User: The surface in question is a patch of helix, strand and loop on ImuA, a protein from Rhodobacterales, and a nanobody is modelled covering it.

The target sequence is MLELWPDVYLTLGRVHEACGPSRRSLAIMIAQKTQGPIFWIVPQWGTDYLHADGMISFINPGRLTFLSPKRAEDILWCVEEVLRSGAVPLVVVDLPSLPALTPIRRLHLAAETGMSDGTSRPLGLLLTPGDGGAPGVESRWQLTASHQGPNNSWQLERIRSRTDAPRSWQLSLNPSGYELRPFRKGSKLYSGE

The starting nanobody is QVQLQESGGGLVQAGGSLRLSCAASRSLSKNVINNWYRQPPGMQRELVATIFPLGATVYADSVKGRFTISRDRARNTVYLQMNSLKPEDTGVYYCNALVSRRGSNAFYEYWGQGTQVTVSS

Computed backbone of the complex, before any changes:
């Protein structure tokens, strides 16, 4: 398990999804909790989104290797090869659309191969548009800028997990670090009369 | 410690060819990922080619079809064959190796010192 914050974990050696407008910031926050090289697989225009989000400065640039395959089919293939190697603790892929189930199953199999000695536990992170929905991911997380807080505040939501119930938090970045508070969880029924 | 040493750089006319070599001071793990990067004059370093542990390769669009990365594990050497060279290929070329140590959760990254490639028109 990779612990991001109290009660917020990612199962290592698995593929997870980050969605929402601040998903690239969440990817950087996750990367800050890892050590070693990072592969970041993007469309040719994807690095502009990362700079616009402003979080790239929180990661030592020496950790980052960017791959920008020309063809969309090569994007997930690169993730698969990185995971299979076991030599890279974190691979992030910025996807323009939701992937199909079969490629995601291959990513999990590749991660299992990368763990073959029980020493390497590579982590895969898919960045997907909108509210996400990549089939077969271990967990799905959404990050959105908070309208209720000061600058550097977000709402973090665990939308889906194989092991844990959905939950929300308010996340703030202070000079002393990240502060995570439980968001008042309500399954409010919409008036859909 | 592992040291990487590039060789094979130099001055070549446009349309020509060069073969870069990257020799490791000792054998690396079979799970090694090898990369070639280049830094054009006054620009940031950019990835040129990657070879994965089972031999699959990925190339930057700007070099695809002209450059070939290969690896000779018996000689602890990675190569970059550069054909149909253009002035835009001018820069310092660096080799890189990424490896995890079996029996520990340690990840290692090794860099060469670089070799200059200059393509004249």
């Amino acid at each position: 398990m990779l612990e991001l914050w109290p009660d917020v974990y990612l199962t290592l050696g698995r593929v997870h999804e980050a969605c929402g407008p601040s998903r690239r910031s969440l990817a950087i926050m996750i990367a800050q909790k890892t050590q070693g090289p990072i592969f970041w697989i993007v469309p040719q225009w994807g690095t502009d989104y990362l700079h616009a989000d402003g979080m790239i400065s929180f990661i030592n640039p020496g950790r980052l290797t960017f791959l920008s395959p020309k063809r969309a089919e090569d994007i997930l293939w690169c993730v698969e090869e990185v995971l299979r190697s076991g030599a890279v603790p974190l691979v992030v892929v910025d996807l323009p659309s939701l992937p199909a189930l079969t490629p995601i199953r291959r990513l999990h199999l590749a991660a299992e191969t990368g763990m073959s000695d029980g020493t390497s536990r590579p982590l895969g992170l898919l960045l997907t548009p909108g509210d996400g929905g990549a089939p077969g991911v271990e967990s799905r997380w959404q990050l959105t800028a908070s309208h209720q807080g000061p600058n550097n505040s977000w709402q973090l939501e665990r939308i889906r997990s194989r092991t844990d119930a959905p939950r929300s938090w308010q996340l703030s970045l202070n000079p002393s670090g990240y502060e995570l508070r439980p968001f008042r969880k309500g399954s409010k029924l919409y008036s859909g009369e | 410690q592992v040291q990487l040493q590039e060789s094979g750089g130099g001055l070549v006319q446009a349309g020509g060819s060069l073969r870069l070599s990257c020799a490791a001071s000792r054998s690396l793990s079979k799970n090694v990922i090898n990369n070639w990067y280049r830094q054009p004059p006054g620009m940031q370093r950019e990835l040129v080619a990657t070879i994965f542990p089972l031999g699959a390769t990925v190339y930057a669009d700007s070099v695809k079809g002209r450059f070939t990365i290969s690896r000779d594990r018996a000689r602890n050497t990675v190569y970059l064959q550069m054909n149909s060279l253009k002035p835009e290929d001018t820069g310092v070329y660096y080799c890189n190796a990424l490896v995890s140590r079996r029996g520990s959760n340690a990840f290692y990254e090794y860099w060469g010192q670089g070799t200059q490639v200059t393509v004249s028109s």

What holds them together?

Model: All structures and binding outcomes here are computed, and none is measured. Numbering runs sequentially along each chain, without an antibody scheme. The nanobody's CDR2 lies against the target helix bearing Trp77, Glu81 and Ser85, while CDR3 reaches Pro37, Phe39 and nearby loops. Framework Tyr37 and Asp61 hydrogen-bond to the target's Thr65 and Gln44. Each candidate mutates the best nanobody so far, the parent sequence.

User: What happens with p.Phe52Trp in CDR2, plus p.Ser100Tyr and p.Phe107Leu in CDR3?

Model: The candidate underperforms badly in silico. In the parent, Phe52 rests on the target's Glu81 and Val82, Ser100 hydrogen-bonds to its Gly86 backbone, and Phe107 covers Ala87, Val88 and Pro89. The candidate has no reliable placement. Larger rings may crowd the interface, but no single mutation can be blamed.

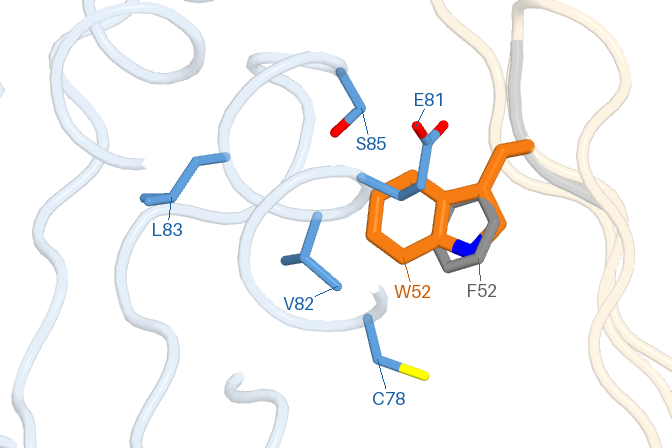
The mutation p.Phe52Trp is overlaid on the parent's pose near Glu81 and Val82, with the old side chain gray, the new one orange and target residues blue. The close-ups each come from a single predicted structure, whose polar contacts are dashed; the text counts only contacts that most of the models share.

User: And p.Ala56Arg in CDR2?

Model: The modelled interaction gets stronger, and this becomes the parent sequence. Both side chains touch the target's Trp77. Arginine plausibly covers more of the ring, and its positive charge may suit the acidic Asp74 and Glu81 nearby.

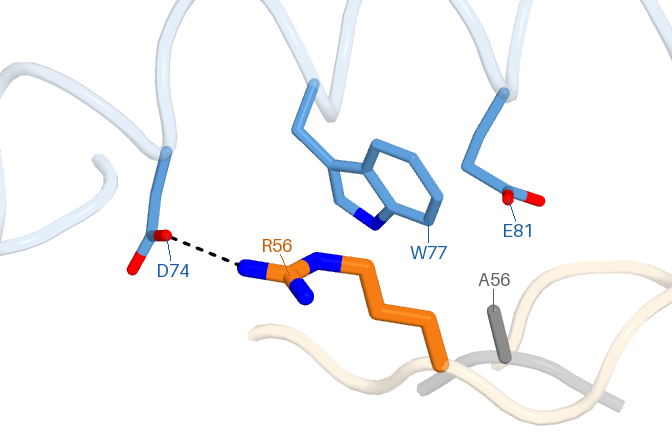
The mutation p.Ala56Arg is shown with target Asp74, Trp77 and Glu81.

User: What about p.Tyr59Phe, also in CDR2?

Model: The score is essentially unchanged, so the parent stays. Neither ring makes lasting contact with the target, which probably explains why the hydroxyl is dispensable.

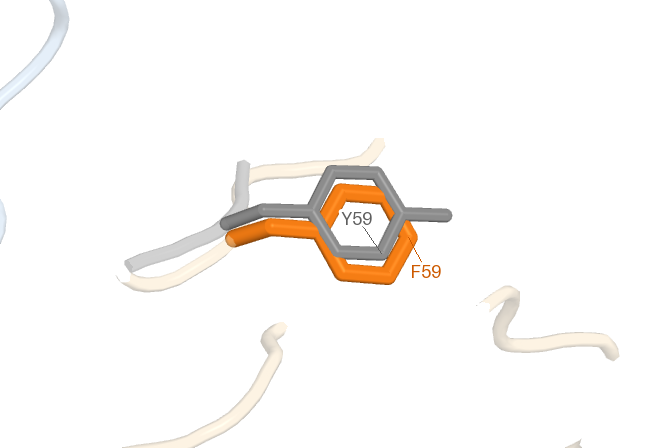
The mutation p.Tyr59Phe is shown with no target residue close enough to draw.

User: How do p.Phe52Val, p.Pro53Trp and p.Arg56Ser fare together in CDR2?

Model: They are expected to hurt greatly. The parent's three residues meet the target helix at Glu81 and Val82, Ser85, and Trp77 respectively, whereas the candidate cannot be positioned with confidence. Shrinking two side chains while replacing a rigid proline with a bulky ring may spoil the loop's fit.

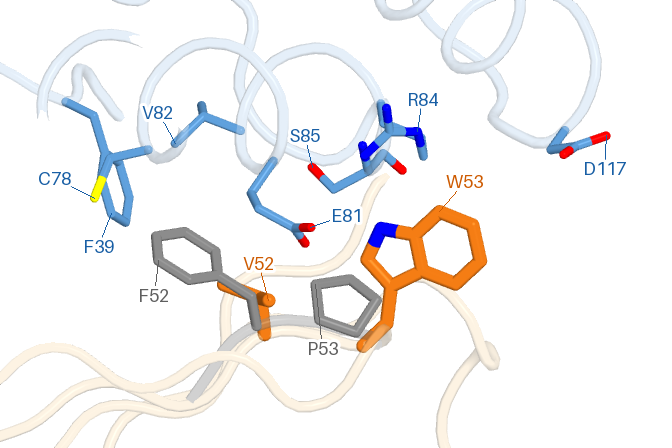
The mutations p.Phe52Val and p.Pro53Trp are overlaid on the parent's pose near target Glu81, Val82 and Ser85.

User: Suppose p.Arg56Leu and p.Val58Leu in CDR2 come with p.Arg101Leu in CDR3?

Model: That is inferior by the score. Leu56 keeps the target's Trp77 and adds Cys78 and Glu81. Leu58 reaches Leu67 and Pro69, where valine only grazes Cys78, and Leu101 loses a faint touch on Thr119. Despite further CDR2 gains, the binder gives up contacts with target Thr65 and Pro37 and its hydrogen bond to Gly86. Extra hydrophobic packing apparently does not offset the losses.

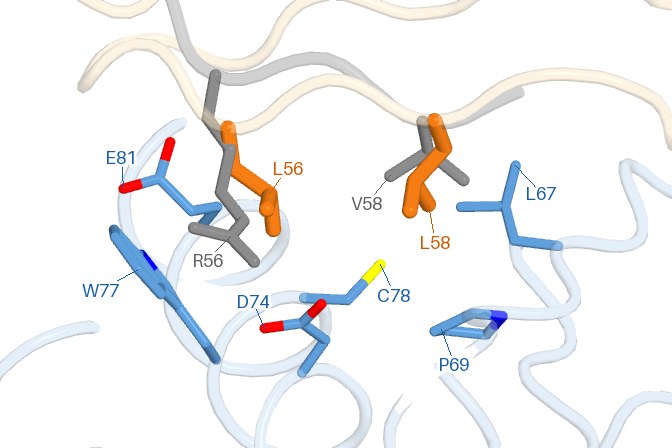
The mutations p.Arg56Leu and p.Val58Leu are shown with target Leu67, Pro69 and Trp77.

User: Within CDR3, what do p.Leu98Ile, p.Arg102Tyr and p.Ser104Asn do?

Model: They weaken the modelled interaction. Ile98 keeps the target's Pro37 and Phe39 and adds Ala87. Tyr102 leans on Thr119, replacing arginine's packing and hydrogen bond at Asp117, while Asn104 loses the backbone hydrogen bonds that Ser104 makes with Thr119. A looser hold on this target loop is a possible cause.

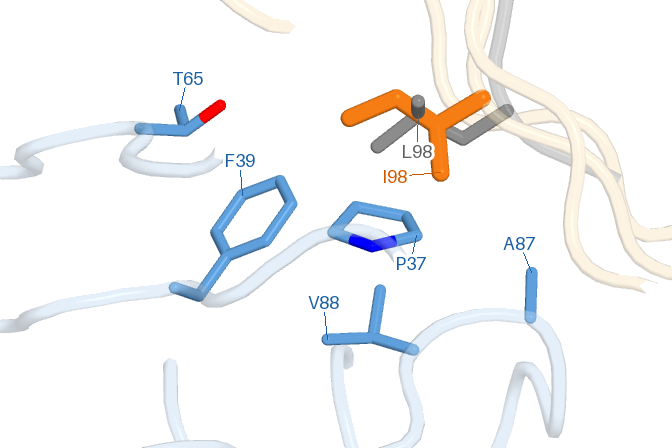
The mutation p.Leu98Ile is shown with target Pro37, Phe39 and Ala87.

User: And p.Arg102Lys alone?

Model: It performs on a par with the parent in silico and is not kept. Lysine retains the charge but lets go of the target's Asp117 and only brushes Thr119. Arginine's hydrogen bond therefore seems inessential, at least with a positive residue here.

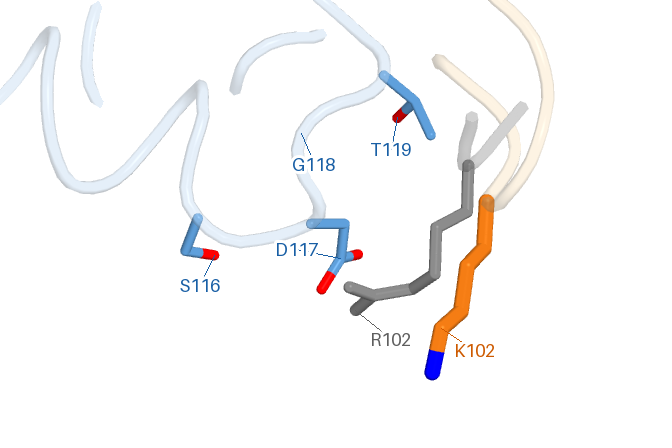
The mutation p.Arg102Lys is shown with target Asp117 and Thr119.

User: What of p.Asn31Trp in CDR1 with p.Leu98Ala and p.Arg102Leu in CDR3?

Model: The candidate is far inferior by the score. It has no dependable pose to compare with the parent, where Asn31 meets the target's Ser85, Leu98 covers Pro37 and Phe39, and Arg102 holds Asp117. Alanine may leave that hydrophobic patch bare, though added bulk or lost charge could also matter.

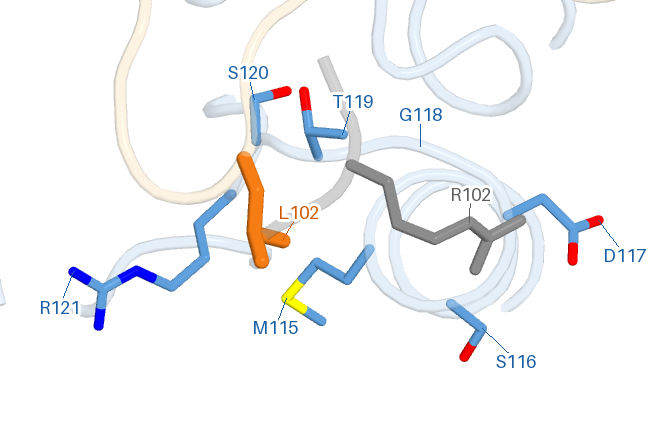
The mutation p.Arg102Leu is overlaid on the parent's pose near target Asp117 and Thr119.

User: How about p.Leu54Pro in CDR2 and p.Arg102Trp in CDR3?

Model: The pair is expected to hurt. Pro54 settles against the target's Glu81, which leucine only skims along with Arg84. Trp102 still touches Asp117 but without the hydrogen bond. Since lysine also lacks that bond, lost charge or proline's backbone constraint may be the likelier explanation.

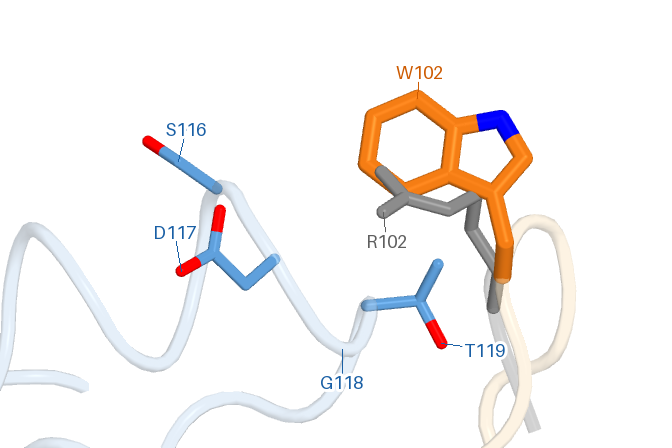
The mutation p.Arg102Trp is shown with target Ser116, Asp117 and Thr119.

User: What do p.Ser104Gly and p.Asn105Phe do in CDR3?

Model: The modelled interaction gets weaker. Gly104 loses the backbone hydrogen bonds to the target's Thr119. Phe105 only grazes that residue, whereas asparagine also brushes Ser120 and Arg121. Glycine may loosen the loop, and the new ring finds little to pack against.

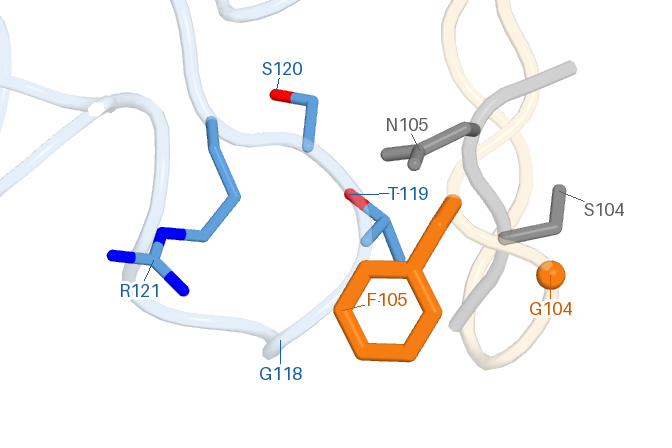
The mutations p.Ser104Gly and p.Asn105Phe are shown with target Thr119, Ser120 and Arg121.

User: Back in CDR2, what about p.Phe52Arg?

Model: This single mutation underperforms severely in silico. Phenylalanine lies on the target's Glu81 and Val82, while arginine yields no trustworthy pose. Even with a glutamate nearby, this largely hydrophobic spot seems to need the ring more than a charge.

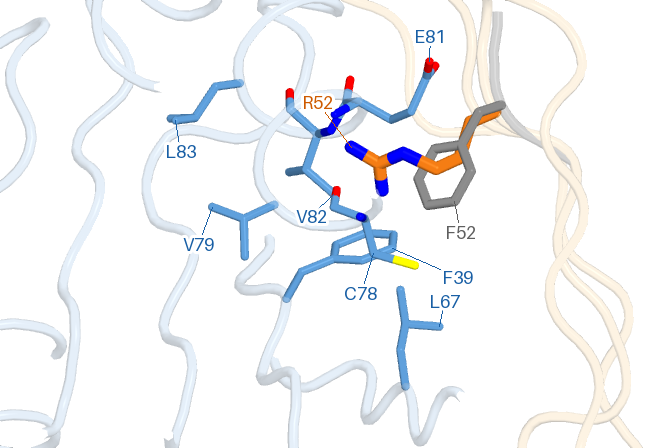
The mutation p.Phe52Arg is overlaid on the parent's pose near target Cys78, Glu81 and Val82.

User: And p.Val58Tyr in CDR2 with p.Phe107Gly in CDR3?

Model: Together they are expected to help greatly, giving a new parent sequence. Tyr58 trades valine's faint touch on the target's Cys78 for packing along Leu67, Ser68 and Pro69, plus a hydrogen bond to the Ser68 backbone. Gly107 gives up nearly all the ring's contacts with Ala87, Val88, Pro89 and Ser120. Binder Leu54 now rests on target Glu81 and Arg84 and hydrogen-bonds to Glu81 through its backbone, while Ser100 loses its bond to Gly86. Tyrosine may anchor CDR2, or glycine may let the binder settle; their shares cannot be separated.

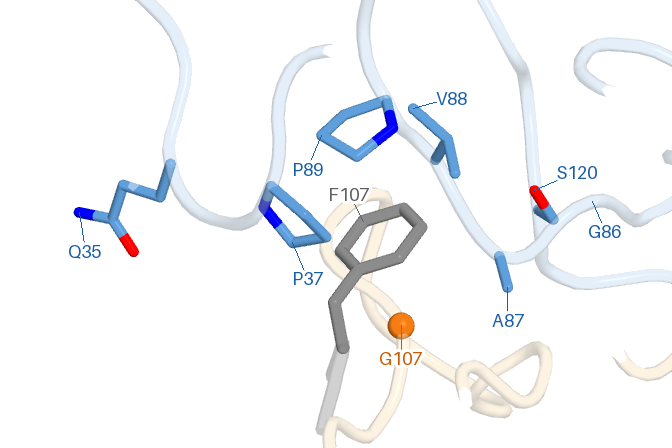
The mutation p.Phe107Gly is shown with target Ala87, Val88 and Pro89.

User: What follows from p.Phe52Val and p.Thr57Phe in CDR2 with p.Ala106Thr in CDR3?

Model: A much weaker modelled interaction. Val52 keeps the target's Glu81 but loses Trp77, Phe57 drops threonine's slight touch on Trp77, and Thr106 only skims Gln35, where alanine packs. Despite new packing on target Cys78 and Val82, hydrogen bonds to Ser68, Gln44 and Thr119 disappear. Losing the Phe52 ring may shift the whole binder.

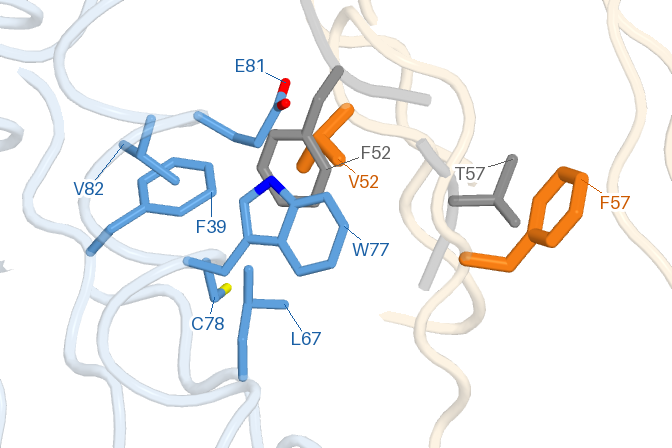
The mutations p.Phe52Val and p.Thr57Phe are shown with target Trp77, Glu81 and Val82.

User: How does p.Ser100Asn in CDR3 compare?

Model: It is expected to make little difference, and serine stays. Asparagine keeps the contact with the target's Gly86 and adds a hydrogen bond to the Gly114 backbone. Meanwhile, a backbone bond to target Thr119 passes from binder Arg101 to Ser104. The extra bond brings no evident benefit.

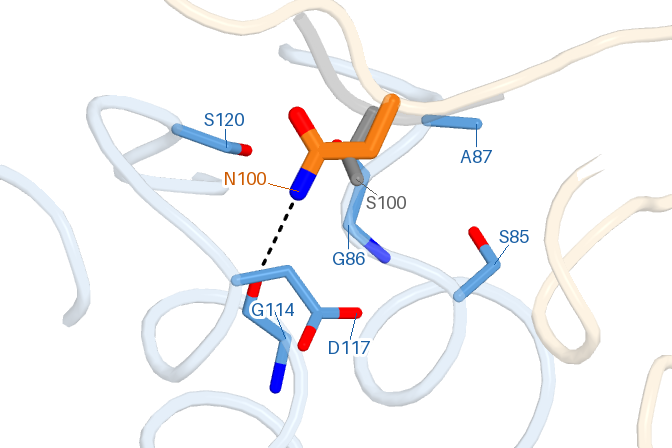
The mutation p.Ser100Asn is shown with target Gly86 and Gly114.

User: What about p.Asn105Arg, p.Ala106Ile and p.Glu109Asn in CDR3?

Model: This candidate outperforms the parent in silico and replaces it. Arg105 loses asparagine's hydrogen bond to the target's Arg121 backbone, but still lies against that residue and also reaches Leu12. Ile106 stays on Gln35, and Asn109, like glutamate, only brushes Pro37. Binder Ser104 regains a backbone bond to Thr119. Larger side chains may fill this edge better, though none is tested alone.

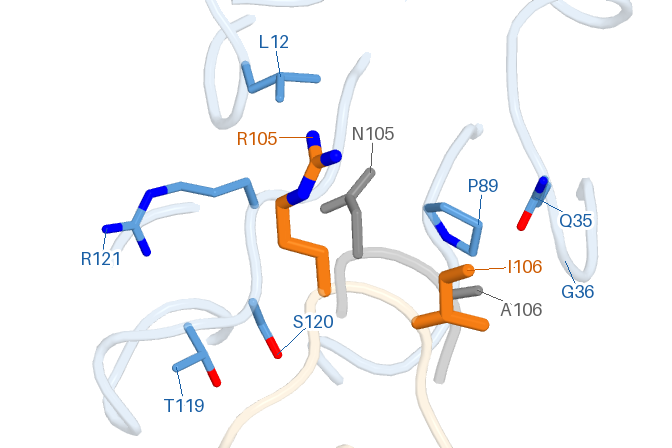
The mutations p.Asn105Arg and p.Ala106Ile are shown with target Leu12, Gln35 and Arg121.

User: Which design is best overall?

Model: That last candidate, which is far superior to the start by the score and has a confidently predicted interface. It carries p.Ala56Arg, p.Val58Tyr, p.Asn105Arg, p.Ala106Ile, p.Phe107Gly and p.Glu109Asn.

Its sequence is QVQLQESGGGLVQAGGSLRLSCAASRSLSKNVINNWYRQPPGMQRELVATIFPLGRTYYADSVKGRFTISRDRARNTVYLQMNSLKPEDTGVYYCNALVSRRGSRIGYNYWGQGTQVTVSS

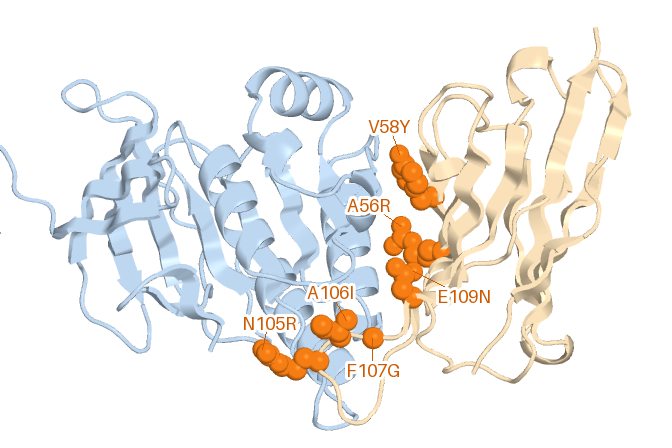
The final complex shows the target in pale blue, the binder in pale orange and side chains that differ from the start as orange spheres.

User: So what does this target want from a binder?

Model: The predictions favor a CDR2 fitted closely to the helix. Phe52 ends up among the target's Leu67, Trp77, Cys78 and Glu81, with binder Pro53 and Leu54 alongside. Arg56 lies on Trp77 and, in the final model, forms a salt bridge with Asp74, despite the like charge of target Arg71 nearby. Tyr58 offers both a ring and a hydrogen bond to the target's Leu67 to Pro69 stretch. The framework keeps its bonds to target Thr65 and Gln44.

In CDR3, they favor hydrophobic Leu98 over the target's Phe39, a positive residue at 102, and a backbone able to hydrogen-bond to target Thr119. Arg105, Ile106 and Gly107 also suit the models, though each is supported only in combination.

Above all, the predictions argue against replacing Phe52: every candidate that does so fares far worse, although only arginine is tested alone. Combinations that remove the charge at 102 or replace Ser104 are also disfavored, and an added contact does not by itself mean stronger predicted binding.